# Tuning a minibinder against a SIMPL domain, one edit at a time

The target is a SIMPL domain-containing protein from Actinomycetes, or possibly one domain of it: MPTIAVSGSTVQHHPAERGTVRLAITFTGDRRDHVFRAAEKLHGSVVAQAKEHVAAGAATWWGSDRVVAWSYDEWVKPKPHQDGVKVRRFRASAAVRVKFADFAALGAWVSDVGVLEGIQVQGIEWALTEKRRDAVVAQVRTAAAQDAVTRAQAYADALGLGPVRLLAVYEDGLRPHVSAGAPGPVAFGARAMAADAGGGAFELRPDDIDVHAELTADFEAGTSA

The starting design is a minibinder of 63 residues: MVRWEPREVELFLGDRLIRKLNVEIDEDLNLRLEDGTVLNEDQADEYARAIAAAWREENGERS

Structure prediction before any mutation:
């Protein structure tokens, strides 16, 4: 009886449910205490706002590290044609992350903080909730398996072989005698992120989260030779 | 042409010096670590914060 080996795959597109913004706070100068205090003041303000968003339910959590400072030396010439002198410089930095469920609040906040001196908006990471992610993975795996059955039956029908019967299912890289660099059994991908910086509030439009599963399966066609 | 100059870089938590590093720095403030890793300014900031976090764990301090 003939064996039919096929792949099955499915991709689903789901709207993002969370957006995590990353902010960097940086100040540079020639006095460590001044630079550190400026960074701490702005950091304290940003953290206070993050806490307000969490308390209001617009965000689900926030995280930050303490302010740390670097020192380094820079060669400068006080006047043209003079020898350079060493000047000690300091750079203070901190990072803040805030995970939003309310994307209108996210957009408004990014617009408000992104124009402040010492703030850099480093990006927004879009994601599904853990619960939705788990459910979608199960759905996509189920659909990938069903796609393999459908494809195998289509081949059997075209060849006049009757119903197929499952012999084996392999996730990527588990099939004997296969040494491919195939993608993993489940892959997650975010579509392009879009953020439009400017004055006032604006609505963010994240692309869908793509969830993909792929497997291979072996079938036996039901026609006797 | 990139010119690397040796520097001693000091890291602070508040007023406390927590680490001294011997690195090389170019004119754009890229850091080259002893193992040859090159960090731009943002990566150097991240590296500093990672050192501070590790220092706090070793000294029994947590945020």
């Amino acid at each position: 009886m003939p064996t039919i080996a096929v792949s099955g795959s499915t991709v689903q597109h789901h709207p993002a449910e969370r957006g995590t913004v990353r902010l960097a706070i940086t100040f540079t100068g020639d006095r460590r205490d001044h630079v550190f205090r400026a960074a701490e003041k702005l950091h304290g303000s940003v953290v206070a706002q993050a806490k307000e968003h969490v308390a209001a339910g617009a965000a689900t959590w926030w995280g930050s590290d303490r302010v740390v400072a670097w020192s380094y030396d820079e060669w400068v010439k006080p006047k043209p044609h003079q020898d350079g002198v060493k000047v000690r410089r300091f750079r203070a930095s901190a990072a803040v992350r805030v995970k939003f469920a309310d994307f209108a609040a996210l957009g408004a906040w990014v617009s408000d903080v992104g124009v402040l001196e010492g703030i850099q908006v480093q990006g927004i990471e879009w994601a599904l909730t853990e619960k939705r992610r788990d459910a979608v993975v199960a759905q996509v795996r189920t659909a990938a398996a069903q796609d393999a059955v459908t494809r195998a039956q289509a081949y059997a029908d075209a060849l006049g072989l009757g119903p197929v019967r499952l012999l084996a299912v392999y996730e990527d890289g588990l099939r004997p005698h296969v040494s491919a660099g195939a993608p993993g059994p489940v892959a997650f991908g975010a579509r392009a992120m879009a953020a439009d910086a400017g004055g006032g509030a604006f609505e963010l439009r994240p692309d869908d989260i793509d969830v993909h599963a792929e497997l291979t399966a072996d079938f036996e066609a039901g026609t006797s030779a | 042409m990139v010119r690397w100059e040796p520097r001693e870089v000091e890291l602070f938590l508040g007023d406390r010096l927590i680490r001294k590093l011997n690195v090389e720095i170019d004119e754009d403030l890229n850091l080259r670590l002893e193992d040859g890793t090159v960090l731009n300014e943002d990566q150097a900031d991240e590296y500093a914060r990672a050192i501070a976090a590790a220092w706090r764990e070793e000294n029994g301090e947590r945020s």

The site centers on the target strand running from V68 to W75. The binder's first strand pairs with it, backbone to backbone, through hydrogen bonds from binder E10 and F12 to target S71 and A69. Binder V9, L11 and L31 gather around target W70, while the binder's helix lies across target V68, R91 and S93 to A95. Target arginines R32, R66 and R88 add further positive charge to the site.

Every structure and outcome here is a computed prediction, and none has been tested in the laboratory.

## V9N

What happens when V9, on the binder's first strand, becomes asparagine? The mutant ranks worse than the starting design, so valine stays.

Valine rests against target W70, a natural match between a nonpolar side chain and an aromatic ring. Asparagine is similar in size, but its amide needs hydrogen-bond partners and is probably costly to bury there. The mutant cannot be placed reliably on the target, so its new contacts are unknown.

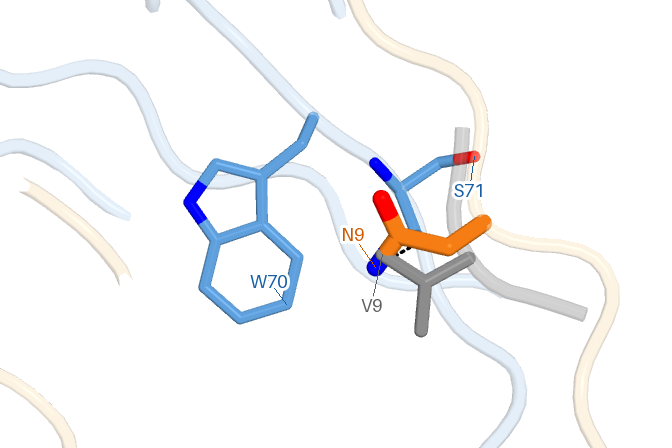
V9N beside target W70 and S71, with the old side chain in gray, the new one in orange and target residues in blue. These views use one predicted model apiece and draw its polar contacts as dashes; the discussion ignores those that don't recur across predictions.

## F12V

Does it matter if F12, farther along that strand, shrinks to valine? Predicted binding is essentially unchanged, and the edit is not kept.

The phenylalanine lies against target R32 and A69. Valine gives up that packing but retains the backbone hydrogen bond with A69. This suggests that strand pairing, which valine suits well, matters more here than the ring.

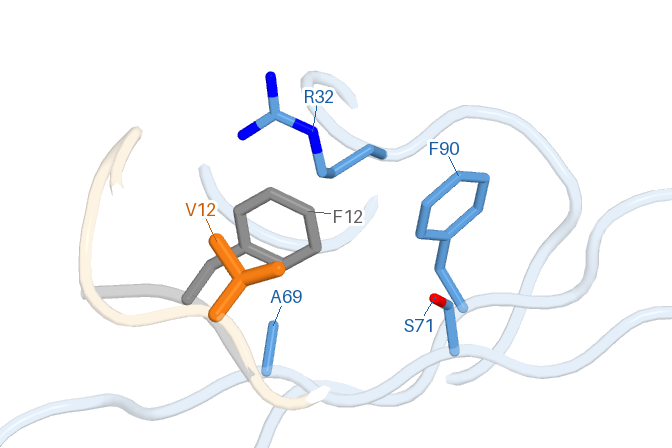
F12V with target R32, A69, S71 and F90.

## E41M

How does the design fare when E41, in the binder's helix, trades its charge for methionine? Predicted binding is improved, and this mutant becomes the best design so far.

Glutamate leans on target R91 and forms a salt bridge with it. Methionine still touches R91 and also reaches target W70 and Y72, whose rings suit its flexible, nonpolar chain. Meanwhile binder D42 takes up a salt bridge with R91, and binder L13 gains contact with target V68. The likely benefit is added packing while a neighbor takes over the charge pairing.

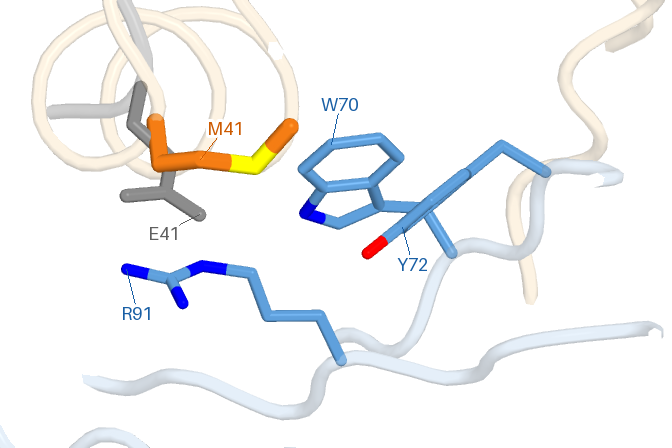
E41M with target W70, Y72 and R91.

## D45E

With M41 in place, what comes of lengthening helix residue D45 to glutamate? The mutant ranks far worse and is set aside.

Aspartate does several jobs here: it hydrogen-bonds to target W70, forms a salt bridge with target R91, and fits against R91 and S93. Glutamate has the same charge, but its extra methylene probably pushes the carboxylate out of this arrangement. No dependable bound structure emerges to confirm that.

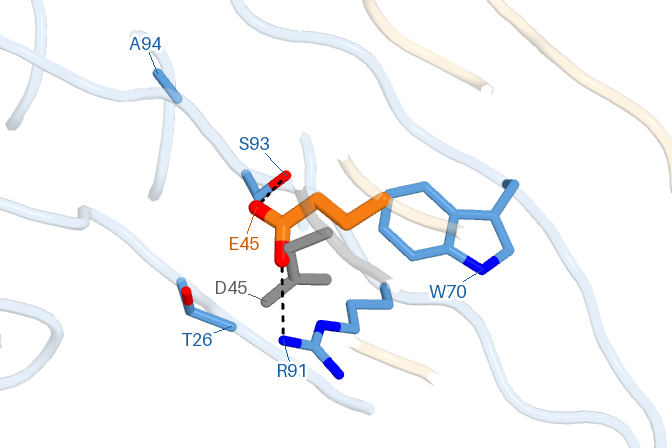
D45E with target T26, W70, R91, S93 and A94.

## L13Y

What does tyrosine do in place of L13 on the binder's first strand? The ranking hardly moves, so leucine remains.

Leucine touches target V68, whereas tyrosine lies against target R66 and hydrogen-bonds to it. One interaction seems to replace another of similar worth. A new hydrogen bond need not bring a net gain.

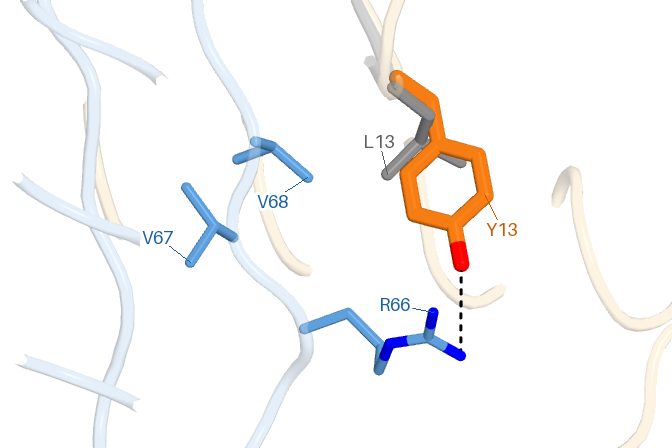
L13Y with target R66, V67 and V68.

## D45T

What if binder D45 becomes threonine, which is short and polar? Predicted binding is sharply reduced, and aspartate is retained.

The prediction settles on no trustworthy complex. Threonine can form hydrogen bonds, but it cannot replace the salt bridge to target R91, and its branched side chain is less comfortable in a helix. Taken with D45E, this suggests that the position needs both aspartate's charge and its short reach.

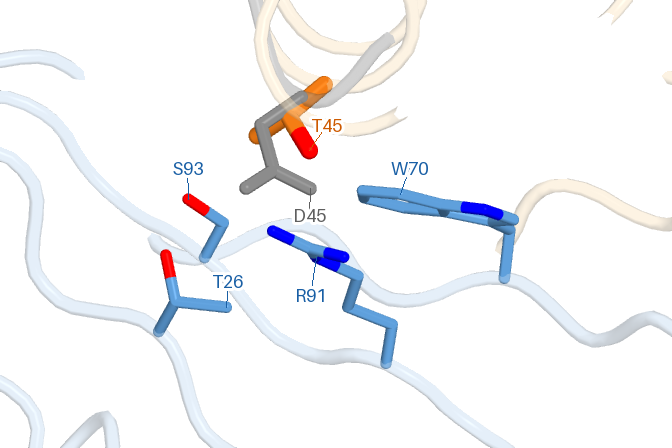
D45T with target T26, W70, R91 and S93.

## A44R

How does arginine do in place of A44, next door in the binder's helix? This mutant is expected to be a much weaker binder and is dropped.

Alanine's methyl group sits directly against target W70. Arginine probably has too little room there, and it brings positive charge toward target R91. Both explanations are inferences, since the mutant's position on the target is uncertain.

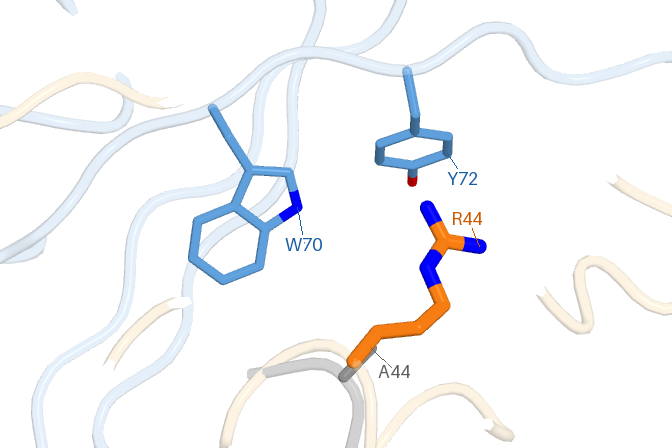
A44R with target W70 and Y72.

## A44K

And lysine at binder position 44? It too ranks far worse than the best design so far, which still carries only E41M.

Again no reliable complex shows what replaces alanine's contact with target W70. Lysine has a slimmer tip than arginine, but both are long and positive, so these mutants cannot separate the cost of bulk from that of charge.

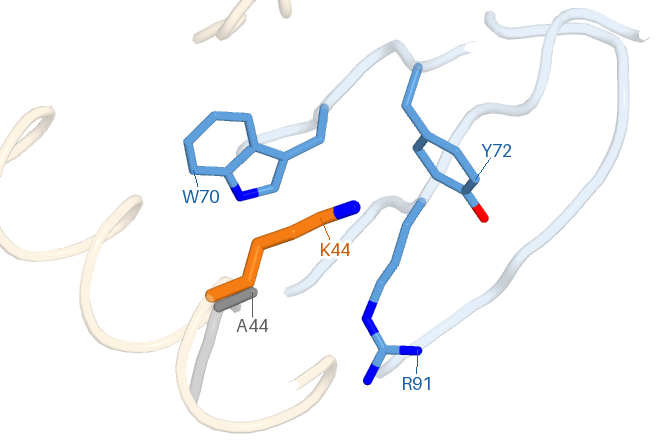
A44K with target W70, Y72 and R91.

## L11V

What follows from trimming L11, on the binder's first strand, to valine? Predicted binding is greatly improved, making L11V/E41M the best design so far.

Leucine presses against target W70, while valine only grazes target V68, A69 and W70. Binder L13 also loses its contact with target V68, and binder R49 its contact with target A95. These contacts do not explain the gain. Valine favors strand conformations, and its smaller size may let the paired strands settle more comfortably, but that is conjecture.

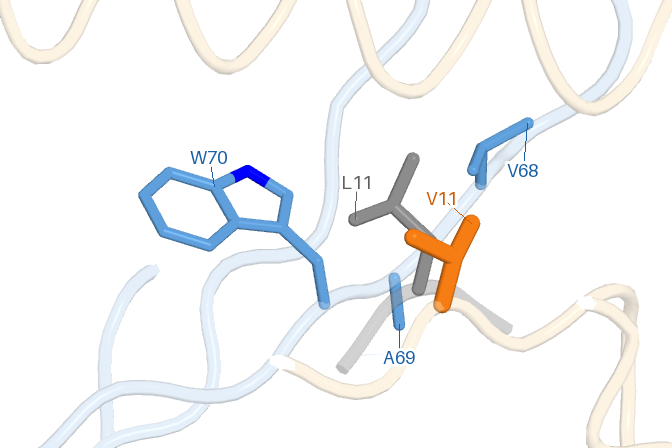
L11V with target V68, A69 and W70.

## R49F

How does the complex respond when R49, in the binder's helix, becomes phenylalanine? The edit is predicted to destabilize it severely and is not carried forward.

Arginine lies along target D65, V68 and A94, with a salt bridge to D65 and a hydrogen bond to target S93. Phenylalanine touches all of these and target A95, but makes neither polar interaction. Binder D45 gains packing with target R91 and a hydrogen bond to S93, while binder L29, A48 and A52 lose contact with target E74, W70 and V68, respectively. The ring's packing apparently cannot repay these losses.

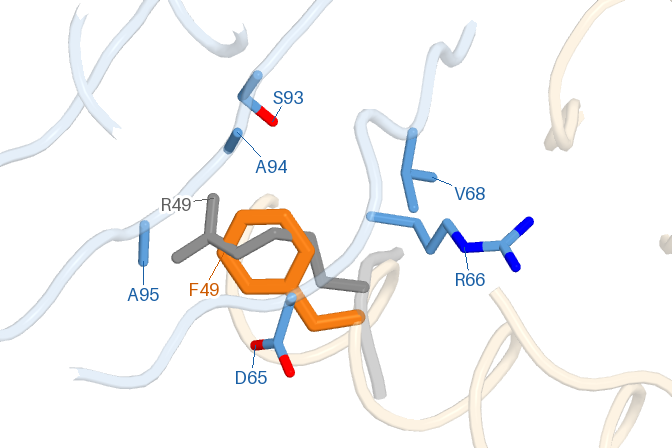
R49F with target D65, R66, V68, S93, A94 and A95.

## D45E on L11V/E41M

Does glutamate at binder position 45 fare differently now that V11 is present? No, the mutant again ranks far worse, and D45 stays.

Aspartate still holds its hydrogen bond to target W70, its salt bridge to R91 and its contact with S93, while the glutamate mutant again has no convincing bound arrangement. The same result in two backgrounds strengthens the inference that side-chain length matters here.

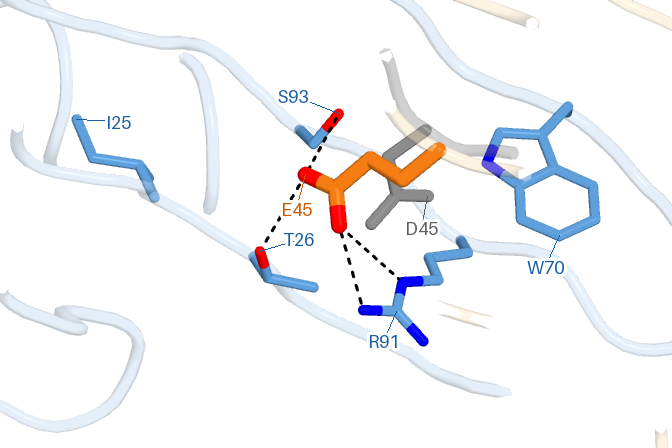
D45E with the target's I25, T26, W70, R91 and S93.

## I25Q

What is the effect of replacing I25, on the binder's second strand, with glutamine? The mutant is expected to be a stronger binder, and L11V/I25Q/E41M becomes the best design so far.

Isoleucine merely brushes target Y72 and D73. Glutamine reaches farther and hydrogen-bonds to the backbone of D73. The gain plausibly comes from giving a polar backbone group a partner where a nonpolar side chain contributes little.

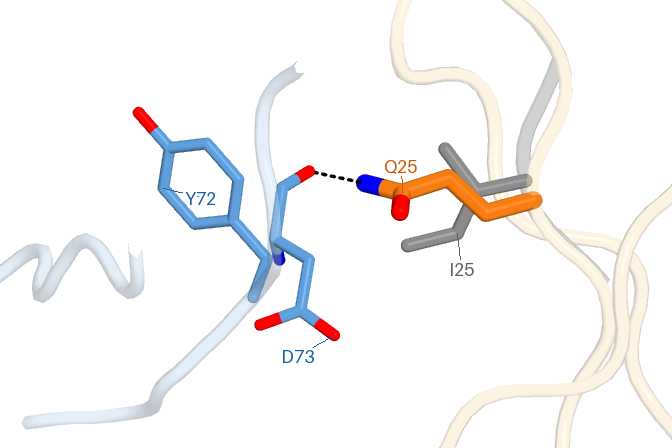
I25Q with target Y72 and D73.

## R49W

What about tryptophan, an aromatic residue that can donate a hydrogen bond, in place of binder R49? Predicted binding is reduced, so arginine keeps its place.

Tryptophan covers target V68, S93, A94 and A95 and hydrogen-bonds to S93, including its backbone. Binder D45 gains a hydrogen bond to S93 as well. Yet the salt bridge to target D65 disappears, as it does with phenylalanine, which points to that charge pair as a likely reason arginine is preferred.

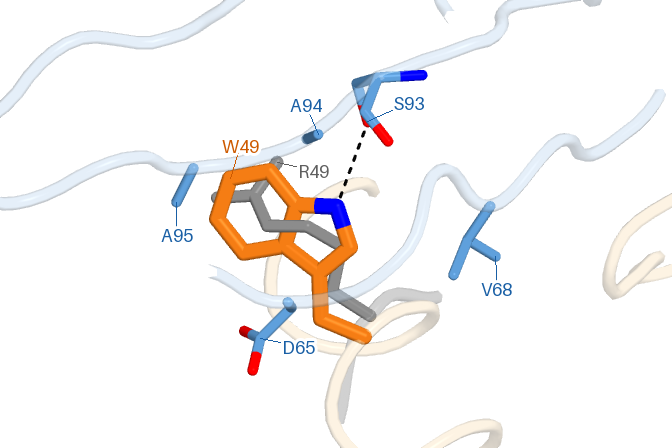
R49W with target D65, V68, S93, A94 and A95.

## A52L

Does enlarging A52, farther along the binder's helix, to leucine make a difference? The mutant ranks about the same and is not adopted.

Alanine touches target V68, and leucine adds target R66. Binder A48 and R49 also pick up contacts with target V68 and A95, respectively. There seems to be room for a larger side chain here, but the extra contacts bring no clear predicted benefit.

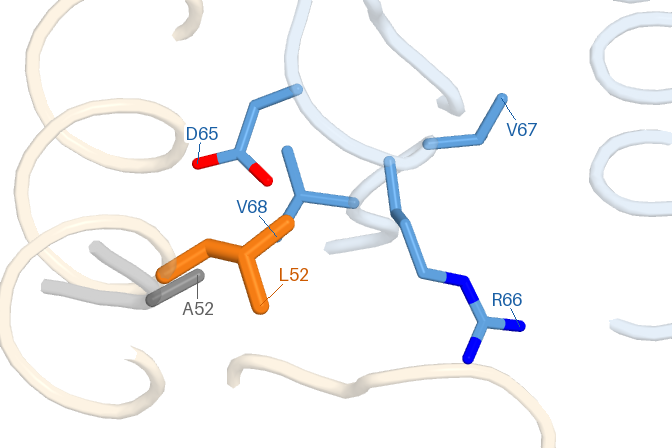
A52L with target D65, R66, V67 and V68.

## D28S

What happens when D28, in a binder loop, becomes serine? Predicted binding stays about level, and the design keeps aspartate.

Neither side chain makes lasting contact with the target, which fits the neutral result. Binder R7 no longer sits close to the similarly charged target K86, but any relief from repulsion does not show in the ranking.

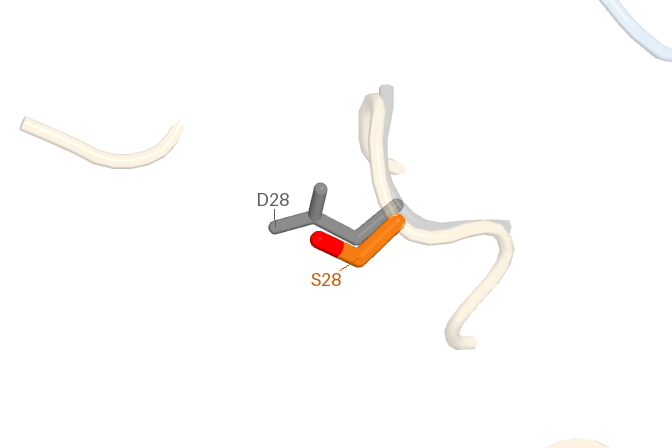
D28S, with no target residue near enough to be drawn.

## The design carrying L11V/I25Q/E41M

The best design overall ranks far better than the start and has a confidently predicted interface: MVRWEPREVEVFLGDRLIRKLNVEQDEDLNLRLEDGTVLNMDQADEYARAIAAAWREENGERS

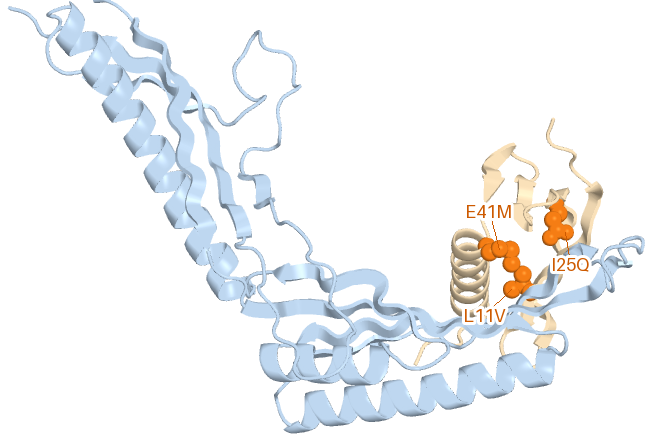
The whole final complex, with the target in pale blue, the binder in pale orange and the side chains changed by L11V/I25Q/E41M as orange spheres.

## What this target wants from a binder

The predictions favor a binder that pairs a strand with target A69 and S71, through binder positions 12 and 10, and surrounds target W70 with well-fitted nonpolar side chains. Binder V9, L31, M41, A44 and A48 supply that surface. Methionine is preferred to glutamate at 41 and valine to leucine at 11, while position 12 accepts either phenylalanine or valine.

The favored polar residues are a short acid at binder position 45, facing target W70 and R91, an arginine at 49 for target D65 and S93, and a glutamine at 25 for the backbone of target D73. Binder E10, D15, D42 and E61 also pair with target R88, R32, R91 and R66, respectively, though no mutant tests these pairs directly.

The predictions argue against asparagine at binder position 9, long positive side chains at 44, glutamate or threonine at 45, and aromatic rings at 49. The edits at 13, 28 and 52 make little difference. On this surface, the fit and chemistry of a side chain appear to count for more than how much of the target it touches.